Biochemist: The target is a bacterial response regulator receiver protein: MDNSQGKILIVEDELIIAKSLARQLEKFMYEVVGIVSTGEKALAKIESDPPDLVLMDIVIAGEMDGIETAQKIQERFQIPVIYLTAYSDEETLKRVQESGSYGYILKPYKQREVHAAIMMALSRDQTFIHPEETE

The starting design is a minibinder: SREELEREVRRIIQKLLDALALAALRAEDEEEYERASRAFFMLRRIFREHSSEELEEFLEKNREVFRRFLEAIRRGEDAREALAEFLRVVERQ

A model of the two together, with the target as the first chain:
Amino acid sequence: MDNSQGKILIVEDELIIAKSLARQLEKFMYEVVGIVSTGEKALAKIESDPPDLVLMDIVIAGEMDGIETAQKIQERFQIPVIYLTAYSDEETLKRVQESGSYGYILKPYKQREVHAAIMMALSRDQTFIHPEETE
Amino acid sequence: SREELEREVRRIIQKLLDALALAALRAEDEEEYERASRAFFMLRRIFREHSSEELEEFLEKNREVFRRFLEAIRRGEDAREALAEFLRVVERQ
């Protein structure tokens, strides 16, 4: 039986950062279903192995940025997305706030902040019924 | 109806989970954080593993514990005692 706290997809093009984050999540009993570096790969991964939540770096490789990718994910799959952001400028922060996401986490982030943000997002997930009924 | 019961149970559980996540976010020390996190995932597991009728019975049996916790969180008050009681309730289930 699957006893994980939930399935998480990480979208981050800096692999060392992504692997460190995955290790932290696994300590909280989350299952990391993948680490991908582009929005296109994220969409493909979600179609094949849908997670319960996506952690999305705003700046990623490829043609779409993280905010554009997150909007597509939420529109097509209704999966909550939490942004990972450097809190760099006012215009970027406005885009994050206007995207209507389930939250954001500032880099460098602490384990407790990541875990708490995921808990908040999971409490609001409209697909919170039975994992096997989502397909 | 069963459909109404399922909707009401889910609504109450989601409210409790949101309050536990907020308690974890507000936690001032590691013990408080760990209690909130533990209660959160135990309650999620209880919701997943039980029928709506069983969940309604569980919620009703422990109504005062859950009400006190929700009130403490809503008011921004110290919730440590209410959280400890909440955790004991979910651990017994």

Where do they meet?

Structural biologist: The binder's first two helices lie against a helical stretch of the target from Arg112 to Arg124, also reaching its Gln5, Tyr30, Phe128 and Ile129. Every structure and binding effect here is computed, not measured. Each candidate is compared with the template, the best design so far.

Biochemist: The binder's loop residue Asp29 only grazes the target's Arg112. Does isoleucine in place of Asp29 cost us any binding?

Structural biologist: No, predicted binding holds, and the template stays. Isoleucine also just grazes Arg112, so the charge probably contributes little.

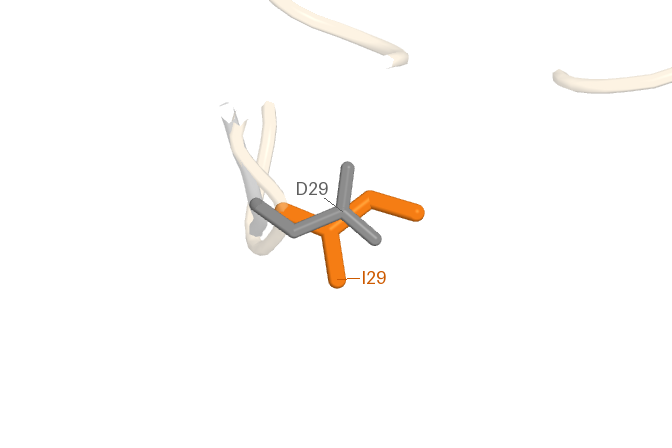
Isoleucine in place of Asp29, with the old side chain gray and the new orange; target residues, blue elsewhere, are too distant to draw. Here and below, any dashes link polar atoms that lie close in one sampled model; some don't hold up in repeat predictions, and the text doesn't count them.

Biochemist: Would valine in place of Ala24, serine in place of Phe40 and alanine in place of Phe47 give me a better binder? Ala24 touches the target's Met119, Phe40 its Met119 and Ser123, and Phe47 its Phe128.

Structural biologist: No, a worse one is predicted, with no reliable pose. Removing two aromatic rings may cost packing, but the substitutions can't be judged separately.

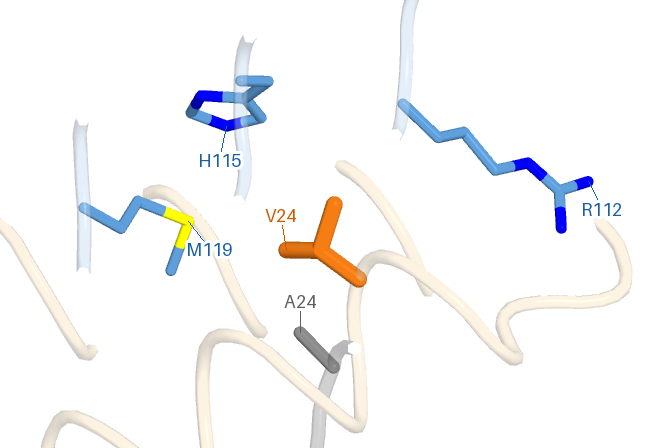
Valine in place of Ala24, near the target's Arg112, His115 and Met119.

Biochemist: Ala21 sits against the target's Met119 and Met120. Would valine in place of Ala21 help or hurt?

Structural biologist: Neither, really, in the prediction. The pose is uncertain, so I can't say how the extra bulk fits. We keep alanine.

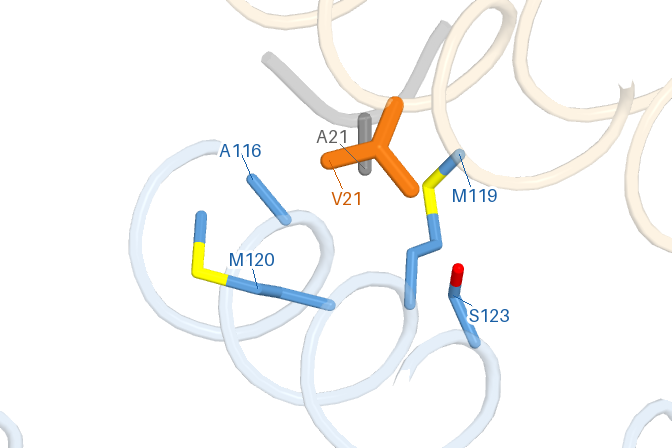
Valine in place of Ala21, near the target's Met119 and Met120.

Biochemist: Phe41, on the second helix, contacts the target's Gln5, Tyr30, His115 and Met119. Where does leucine in place of Phe41 land?

Structural biologist: Below the template in predicted binding. No dependable pose emerges, but leucine may be too small to span the ring's partners.

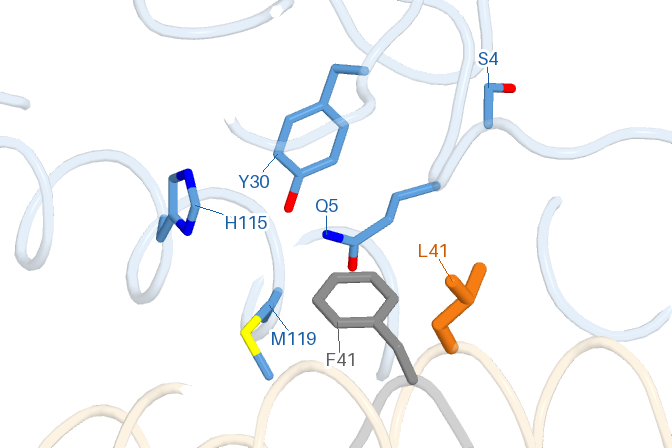
Leucine in place of Phe41, near the target's Gln5, Tyr30 and Met119.

Biochemist: Is asparagine in place of Phe41, facing that same patch, worth it?

Structural biologist: Probably not; binding is predicted to fall, again without a trustworthy pose. A short polar amide is presumably a poor substitute for a broad nonpolar ring.

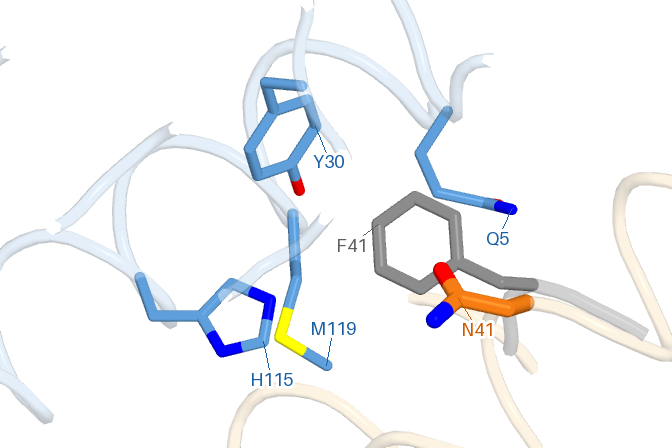
Asparagine in place of Phe41, near the target's Tyr30, His115 and Met119.

Biochemist: Asp18, on the first helix, hydrogen-bonds to the target's Ser123 and forms a salt bridge with its Arg124. Is glutamate in place of Asp18 favourable or unfavourable?

Structural biologist: Favourable, as modelled, and it becomes the template. The hydrogen bond goes, the salt bridge remains, and the binder's Leu22 now meets the target's Met120. The longer side chain may let the helix settle closer while still reaching the arginine.

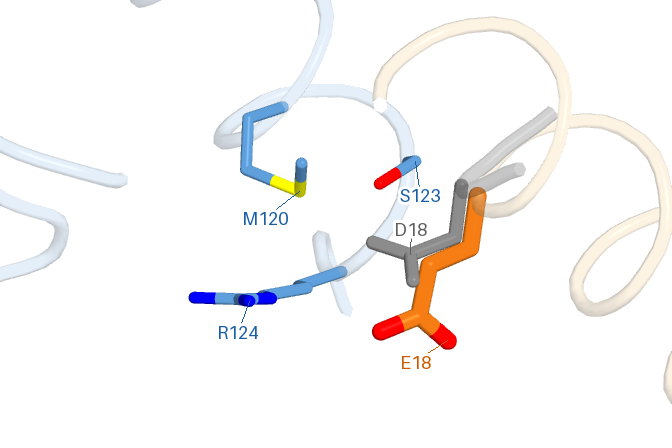
Glutamate in place of Asp18, near the target's Met120, Ser123 and Arg124.

Biochemist: Do arginine in place of Glu3, methionine in place of Leu20 and alanine in place of Phe47 cost us binding? Glu3 has no steady partner, Leu20 brushes the target's Met119, and Phe47 rests on its Phe128 and Ile129.

Structural biologist: No, a gain is predicted, and all three enter the template. Arg3 and Met20 add no contacts, Ala47 keeps both partners, and the binder's Arg48 now reaches Phe128. The ring at 47 seems dispensable, though no single substitution can take the credit.

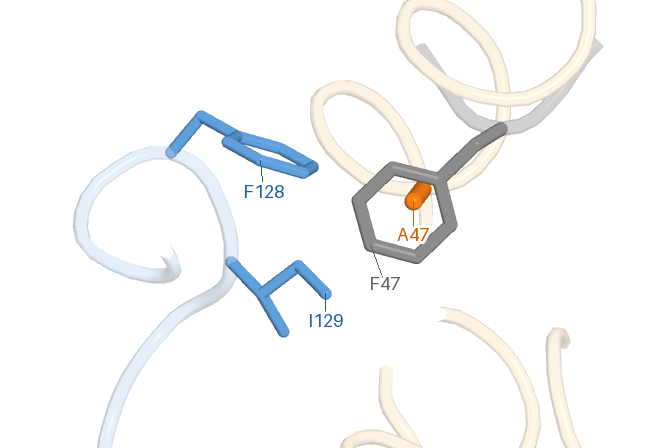
Alanine in place of Phe47, near the target's Phe128 and Ile129.

Biochemist: Phe40 now covers the target's Met119, Leu122 and Ser123. Would ordering valine in place of Phe40 give me a better binder?

Structural biologist: No, a far worse one, computationally, and the pose becomes unreliable. Valine is hydrophobic too, so the missing ingredient is probably the ring's size and reach.

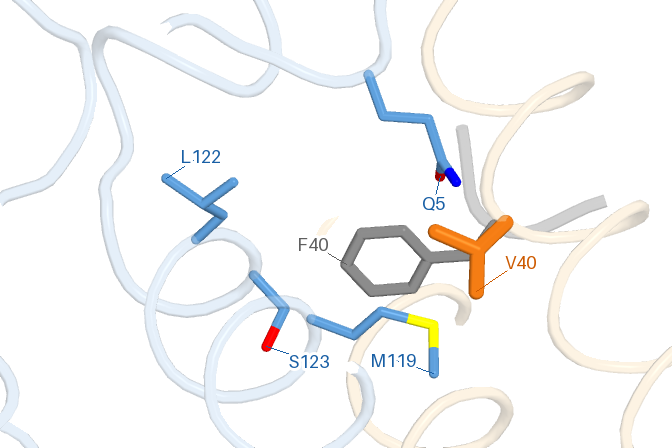
Valine in place of Phe40, near the target's Met119, Leu122 and Ser123.

Biochemist: Would proline in place of Arg2, lysine in place of Phe41 and valine in place of Arg44 help or hurt? Arg2 has no stable contact, Phe41 has its earlier partners plus the target's Leu122, and Arg44 lies on Leu122 and Phe128.

Structural biologist: Hurt, badly, by prediction. The binder shifts: Lys41 keeps only Gln5, Val44 only Phe128, and the binder's Ser37 loses its hydrogen bond to the target's His115. Lost packing around Leu122 may outweigh the few contacts gained along the first helix.

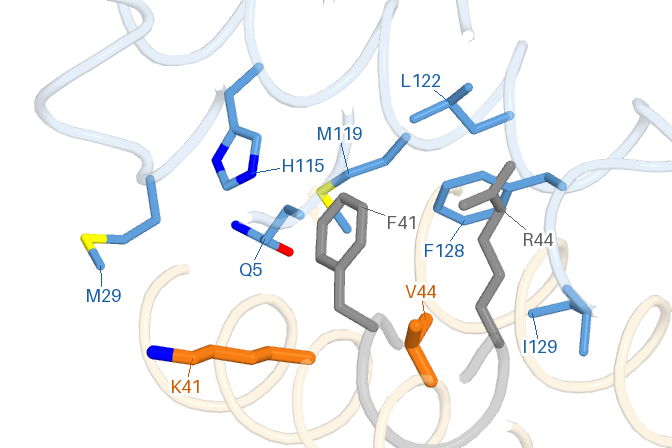
Lysine in place of Phe41 and valine in place of Arg44, near the target's Gln5, Leu122 and Phe128.

Biochemist: Where does a candidate with valine in place of Gln14, glutamine in place of Leu17 and aspartate in place of Glu34 land? Gln14 skims the target's Ser123, Arg124 and Gln126, Leu17 contacts Ser123 and Phe128, and Glu34 has no regular partner.

Structural biologist: Far below the template, in the model. Val14 meets Gln126, but Gln17 only brushes Ser123, and the binder's Ala47 leaves the target's Ile129. Valine and aspartate are also weaker helix formers, so the cause is unresolved.

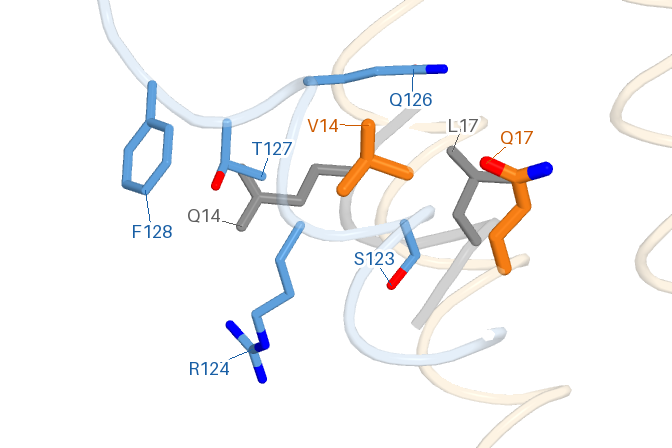
Valine in place of Gln14 and glutamine in place of Leu17, near the target's Ser123, Gln126 and Phe128.

Biochemist: Are serine in place of Arg10, glutamine in place of Glu18 and lysine in place of Phe41 worth it? Arg10 touches the target's Gln126 and Ile129, Glu18 now only skirts Met120, Ser123 and Arg124, and Phe41 fills its usual patch.

Structural biologist: Probably not; predicted binding falls steeply, with no credible pose. A charge replacing the ring is my suspect, but the other two could contribute.

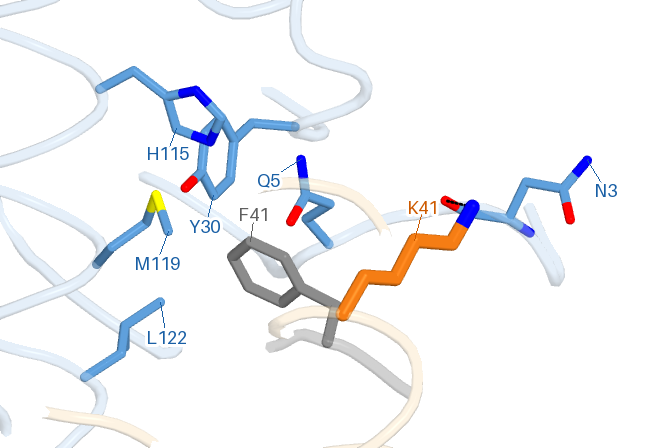
Lysine in place of Phe41, near the target's Gln5, Tyr30 and Leu122.

Biochemist: Is alanine in place of Phe41 alone favourable or unfavourable? That ring spans the target's Gln5, Tyr30, His115, Met119 and Leu122.

Structural biologist: Unfavourable, as computed. Alanine retains only Gln5, and His115 takes its hydrogen bond from the binder's Tyr33 instead of Ser37. A methyl group likely leaves the patch uncovered.

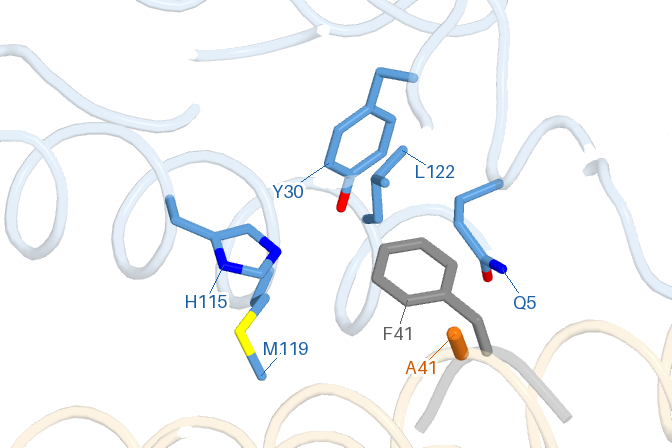
Alanine in place of Phe41, near the target's Gln5, His115 and Met119.

Biochemist: Leu17 lies against the target's Ser123 and Phe128. Does arginine in place of Leu17 cost us anything?

Structural biologist: Yes, a large loss of binding is predicted. The pose is too doubtful to read, but a long, charged side chain may be hard to accommodate here.

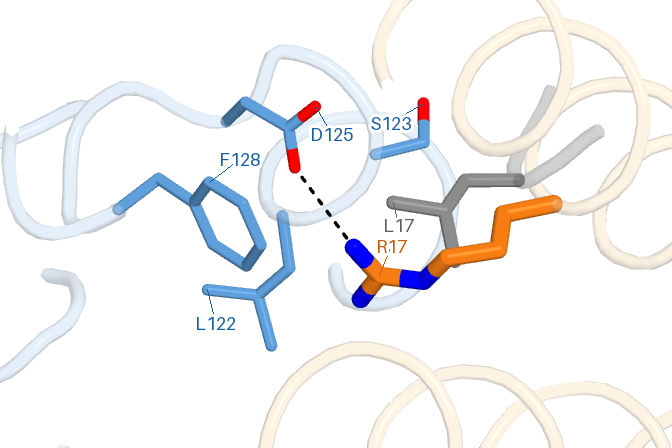
Arginine in place of Leu17, near the target's Ser123 and Phe128.

Biochemist: Arg3 makes no lasting contact with the target. Would lysine in place of Arg3 give me a better binder?

Structural biologist: No, an equivalent one is expected, so arginine stays. Lysine keeps the charge and finds no partner either. The binder's Tyr33 slips off the target's Phe28, apparently without cost.

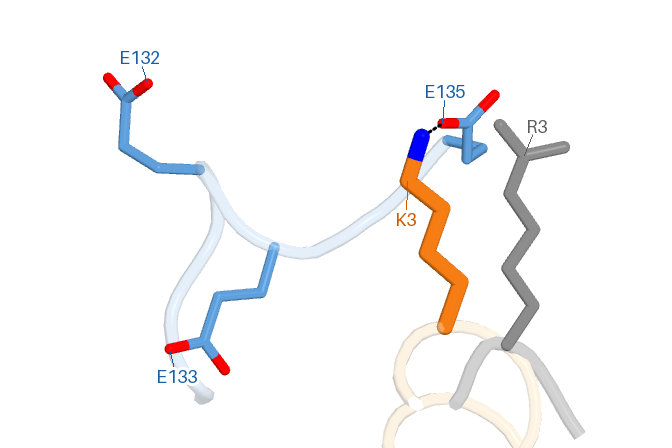
Lysine in place of Arg3, with the target's Glu132, Glu133 and Glu135.

Biochemist: Would histidine in place of Leu17, tyrosine in place of Glu30 and leucine in place of Arg48 help or hurt? Leu17 touches the target's Ser123 and Phe128, our Glu30 forms a salt bridge with its Arg112, and Arg48 contacts Phe128.

Structural biologist: Hurt, the prediction says. His17 and Leu48 keep those partners, but the salt bridge disappears, and the binder's Arg44 and Ala47 lose packing. Either loss could matter.

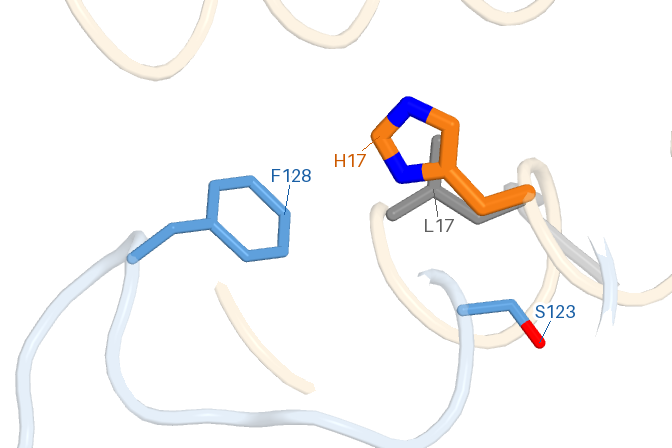
Histidine in place of Leu17, near the target's Ser123 and Phe128.

Biochemist: Where do aspartate in place of Glu30, tryptophan in place of Ala47 and tyrosine in place of Arg48 leave us? Glu30 pairs with the target's Arg112, Ala47 touches Phe128 and Ile129, and Arg48 touches Phe128.

Structural biologist: Below the template in computed binding. Asp30 preserves the salt bridge and Trp47 adds the target's His130, while Tyr48 makes only glancing contact. The binder's Arg44 loses Phe128, and its Glu6 nears the target's like-charged Glu133. With gains and losses mixed, the contacts don't settle why.

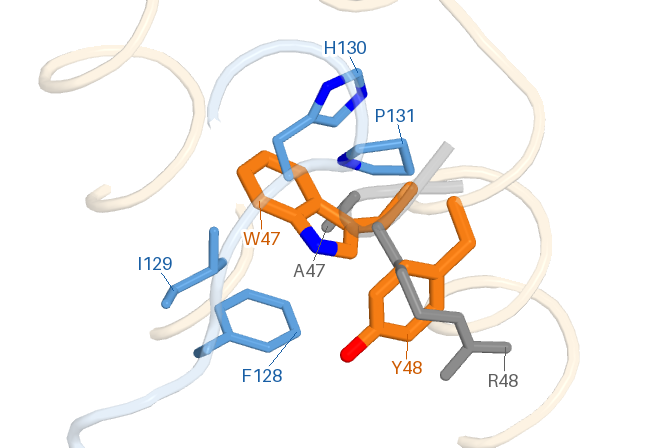
Tryptophan in place of Ala47 and tyrosine in place of Arg48, near the target's Phe128, Ile129 and His130.

Biochemist: Tyr33, early in the second helix, contacts the target's Phe28, Arg112 and His115. Is leucine in place of Tyr33 worth it?

Structural biologist: Probably, yes. A gain is predicted, making this the template. Leucine keeps the same partners, while the binder's Phe41 lets go of His115. A compact nonpolar side chain may fit more easily, although the contacts alone don't explain the gain.

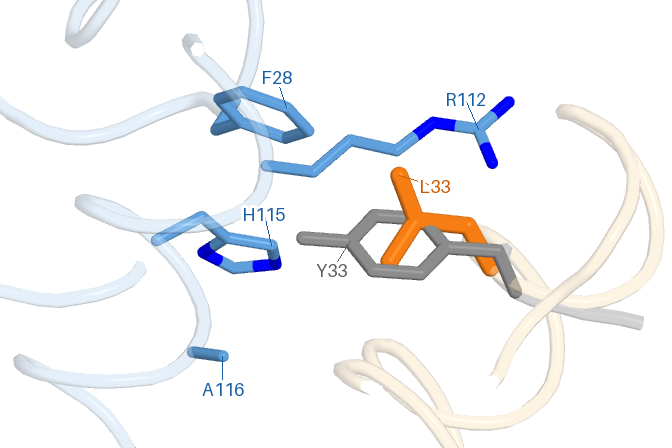
Leucine in place of Tyr33, near the target's Phe28, Arg112 and His115.

Biochemist: Are methionine in place of Ala36, leucine in place of Phe41 and histidine in place of Arg44 favourable or unfavourable? Ala36 grazes the target's Met119, Phe41 covers Gln5, Tyr30, Met119 and Leu122, and Arg44 touches Leu122 and Phe128.

Structural biologist: Unfavourable, by prediction. Met36 still only grazes Met119, Leu41 trades Met119 and Leu122 for the target's Met29, and His44 loses Leu122. The binder's Ser37 also drops its hydrogen bond. New contacts around the target's Phe28 and Arg112 apparently don't compensate.

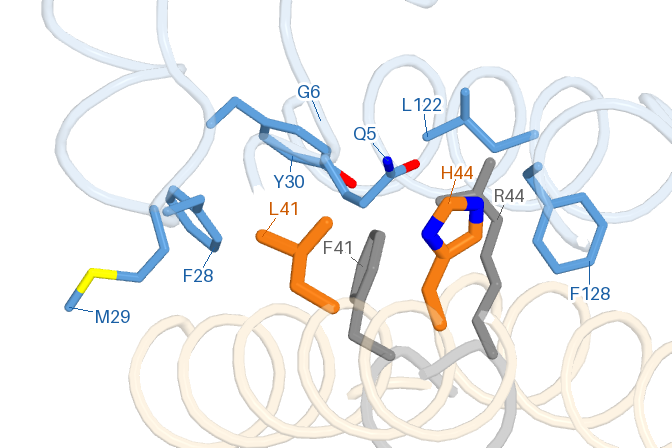
Leucine in place of Phe41 and histidine in place of Arg44, near the target's Tyr30, Leu122 and Phe128.

Biochemist: Do glutamine in place of Leu17, valine in place of Ala24 and valine in place of Phe86 cost us binding? Leu17 now touches just the target's Ser123, Ala24 its Met119, and Phe86, on the fourth helix, nothing consistently.

Structural biologist: No, predicted binding improves, and all three are kept. Gln17 and Val24 hold the old contacts, Val86 adds none, and the binder's Val24 and Leu25 gain backbone hydrogen bonds to the target's Arg112, which may explain the improvement. Gln17 and Val24 each appeared in a weaker candidate earlier, so context matters and neither earns individual credit.

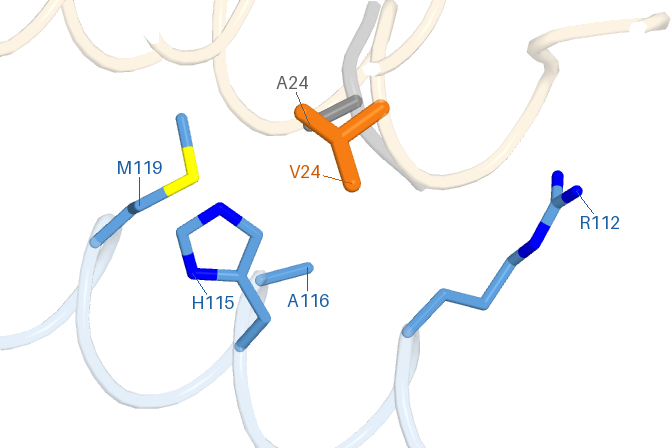
Valine in place of Ala24, near the target's Arg112 and Met119.

Biochemist: Which design is best overall?

Structural biologist: That last candidate, predicted to bind far better than the start, with a confidently modelled interface. It carries Arg3, Gln17, Glu18, Met20, Val24, Leu33, Ala47 and Val86: SRRELEREVRRIIQKLQEAMALAVLRAEDEEELERASRAFFMLRRIAREHSSEELEEFLEKNREVFRRFLEAIRRGEDAREALAEVLRVVERQ

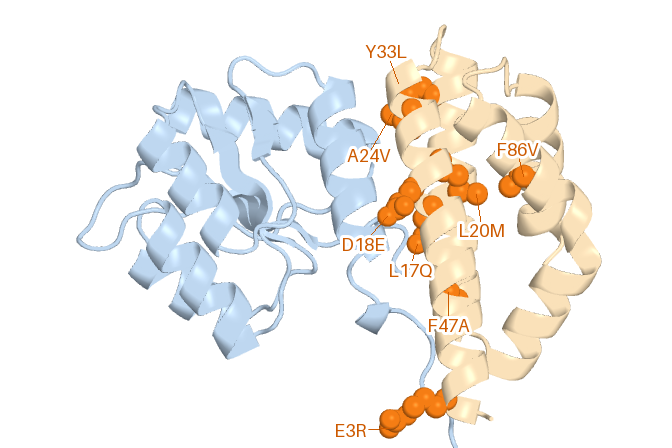
The final complex, target pale blue and binder pale orange, with side chains that differ from the start as orange spheres.

Biochemist: So what does this target want from a binder?

Structural biologist: The predictions favour phenylalanine at binder positions 40 and 41, together covering the target's Met119, Leu122, Ser123, Gln5 and Tyr30. They prefer glutamate to aspartate at 18, opposite the target's Arg124, and leucine to tyrosine at 33, against its Phe28 and Arg112.

Around those, the best model has the binder's nonpolar Ala21, Leu22, Val24 and Leu25 along the target's Ala116, Met119 and Met120, with backbone hydrogen bonds from binder positions 24, 25 and 27 to Arg112. The binder's Ser37 bonds to the target's His115, and its Arg44 rests on Leu122. Position 17 accepts leucine or, in the right company, glutamine, and alanine suffices at 47.

The predictions argue against smaller or polar replacements at 40 and 41, and against arginine at 17.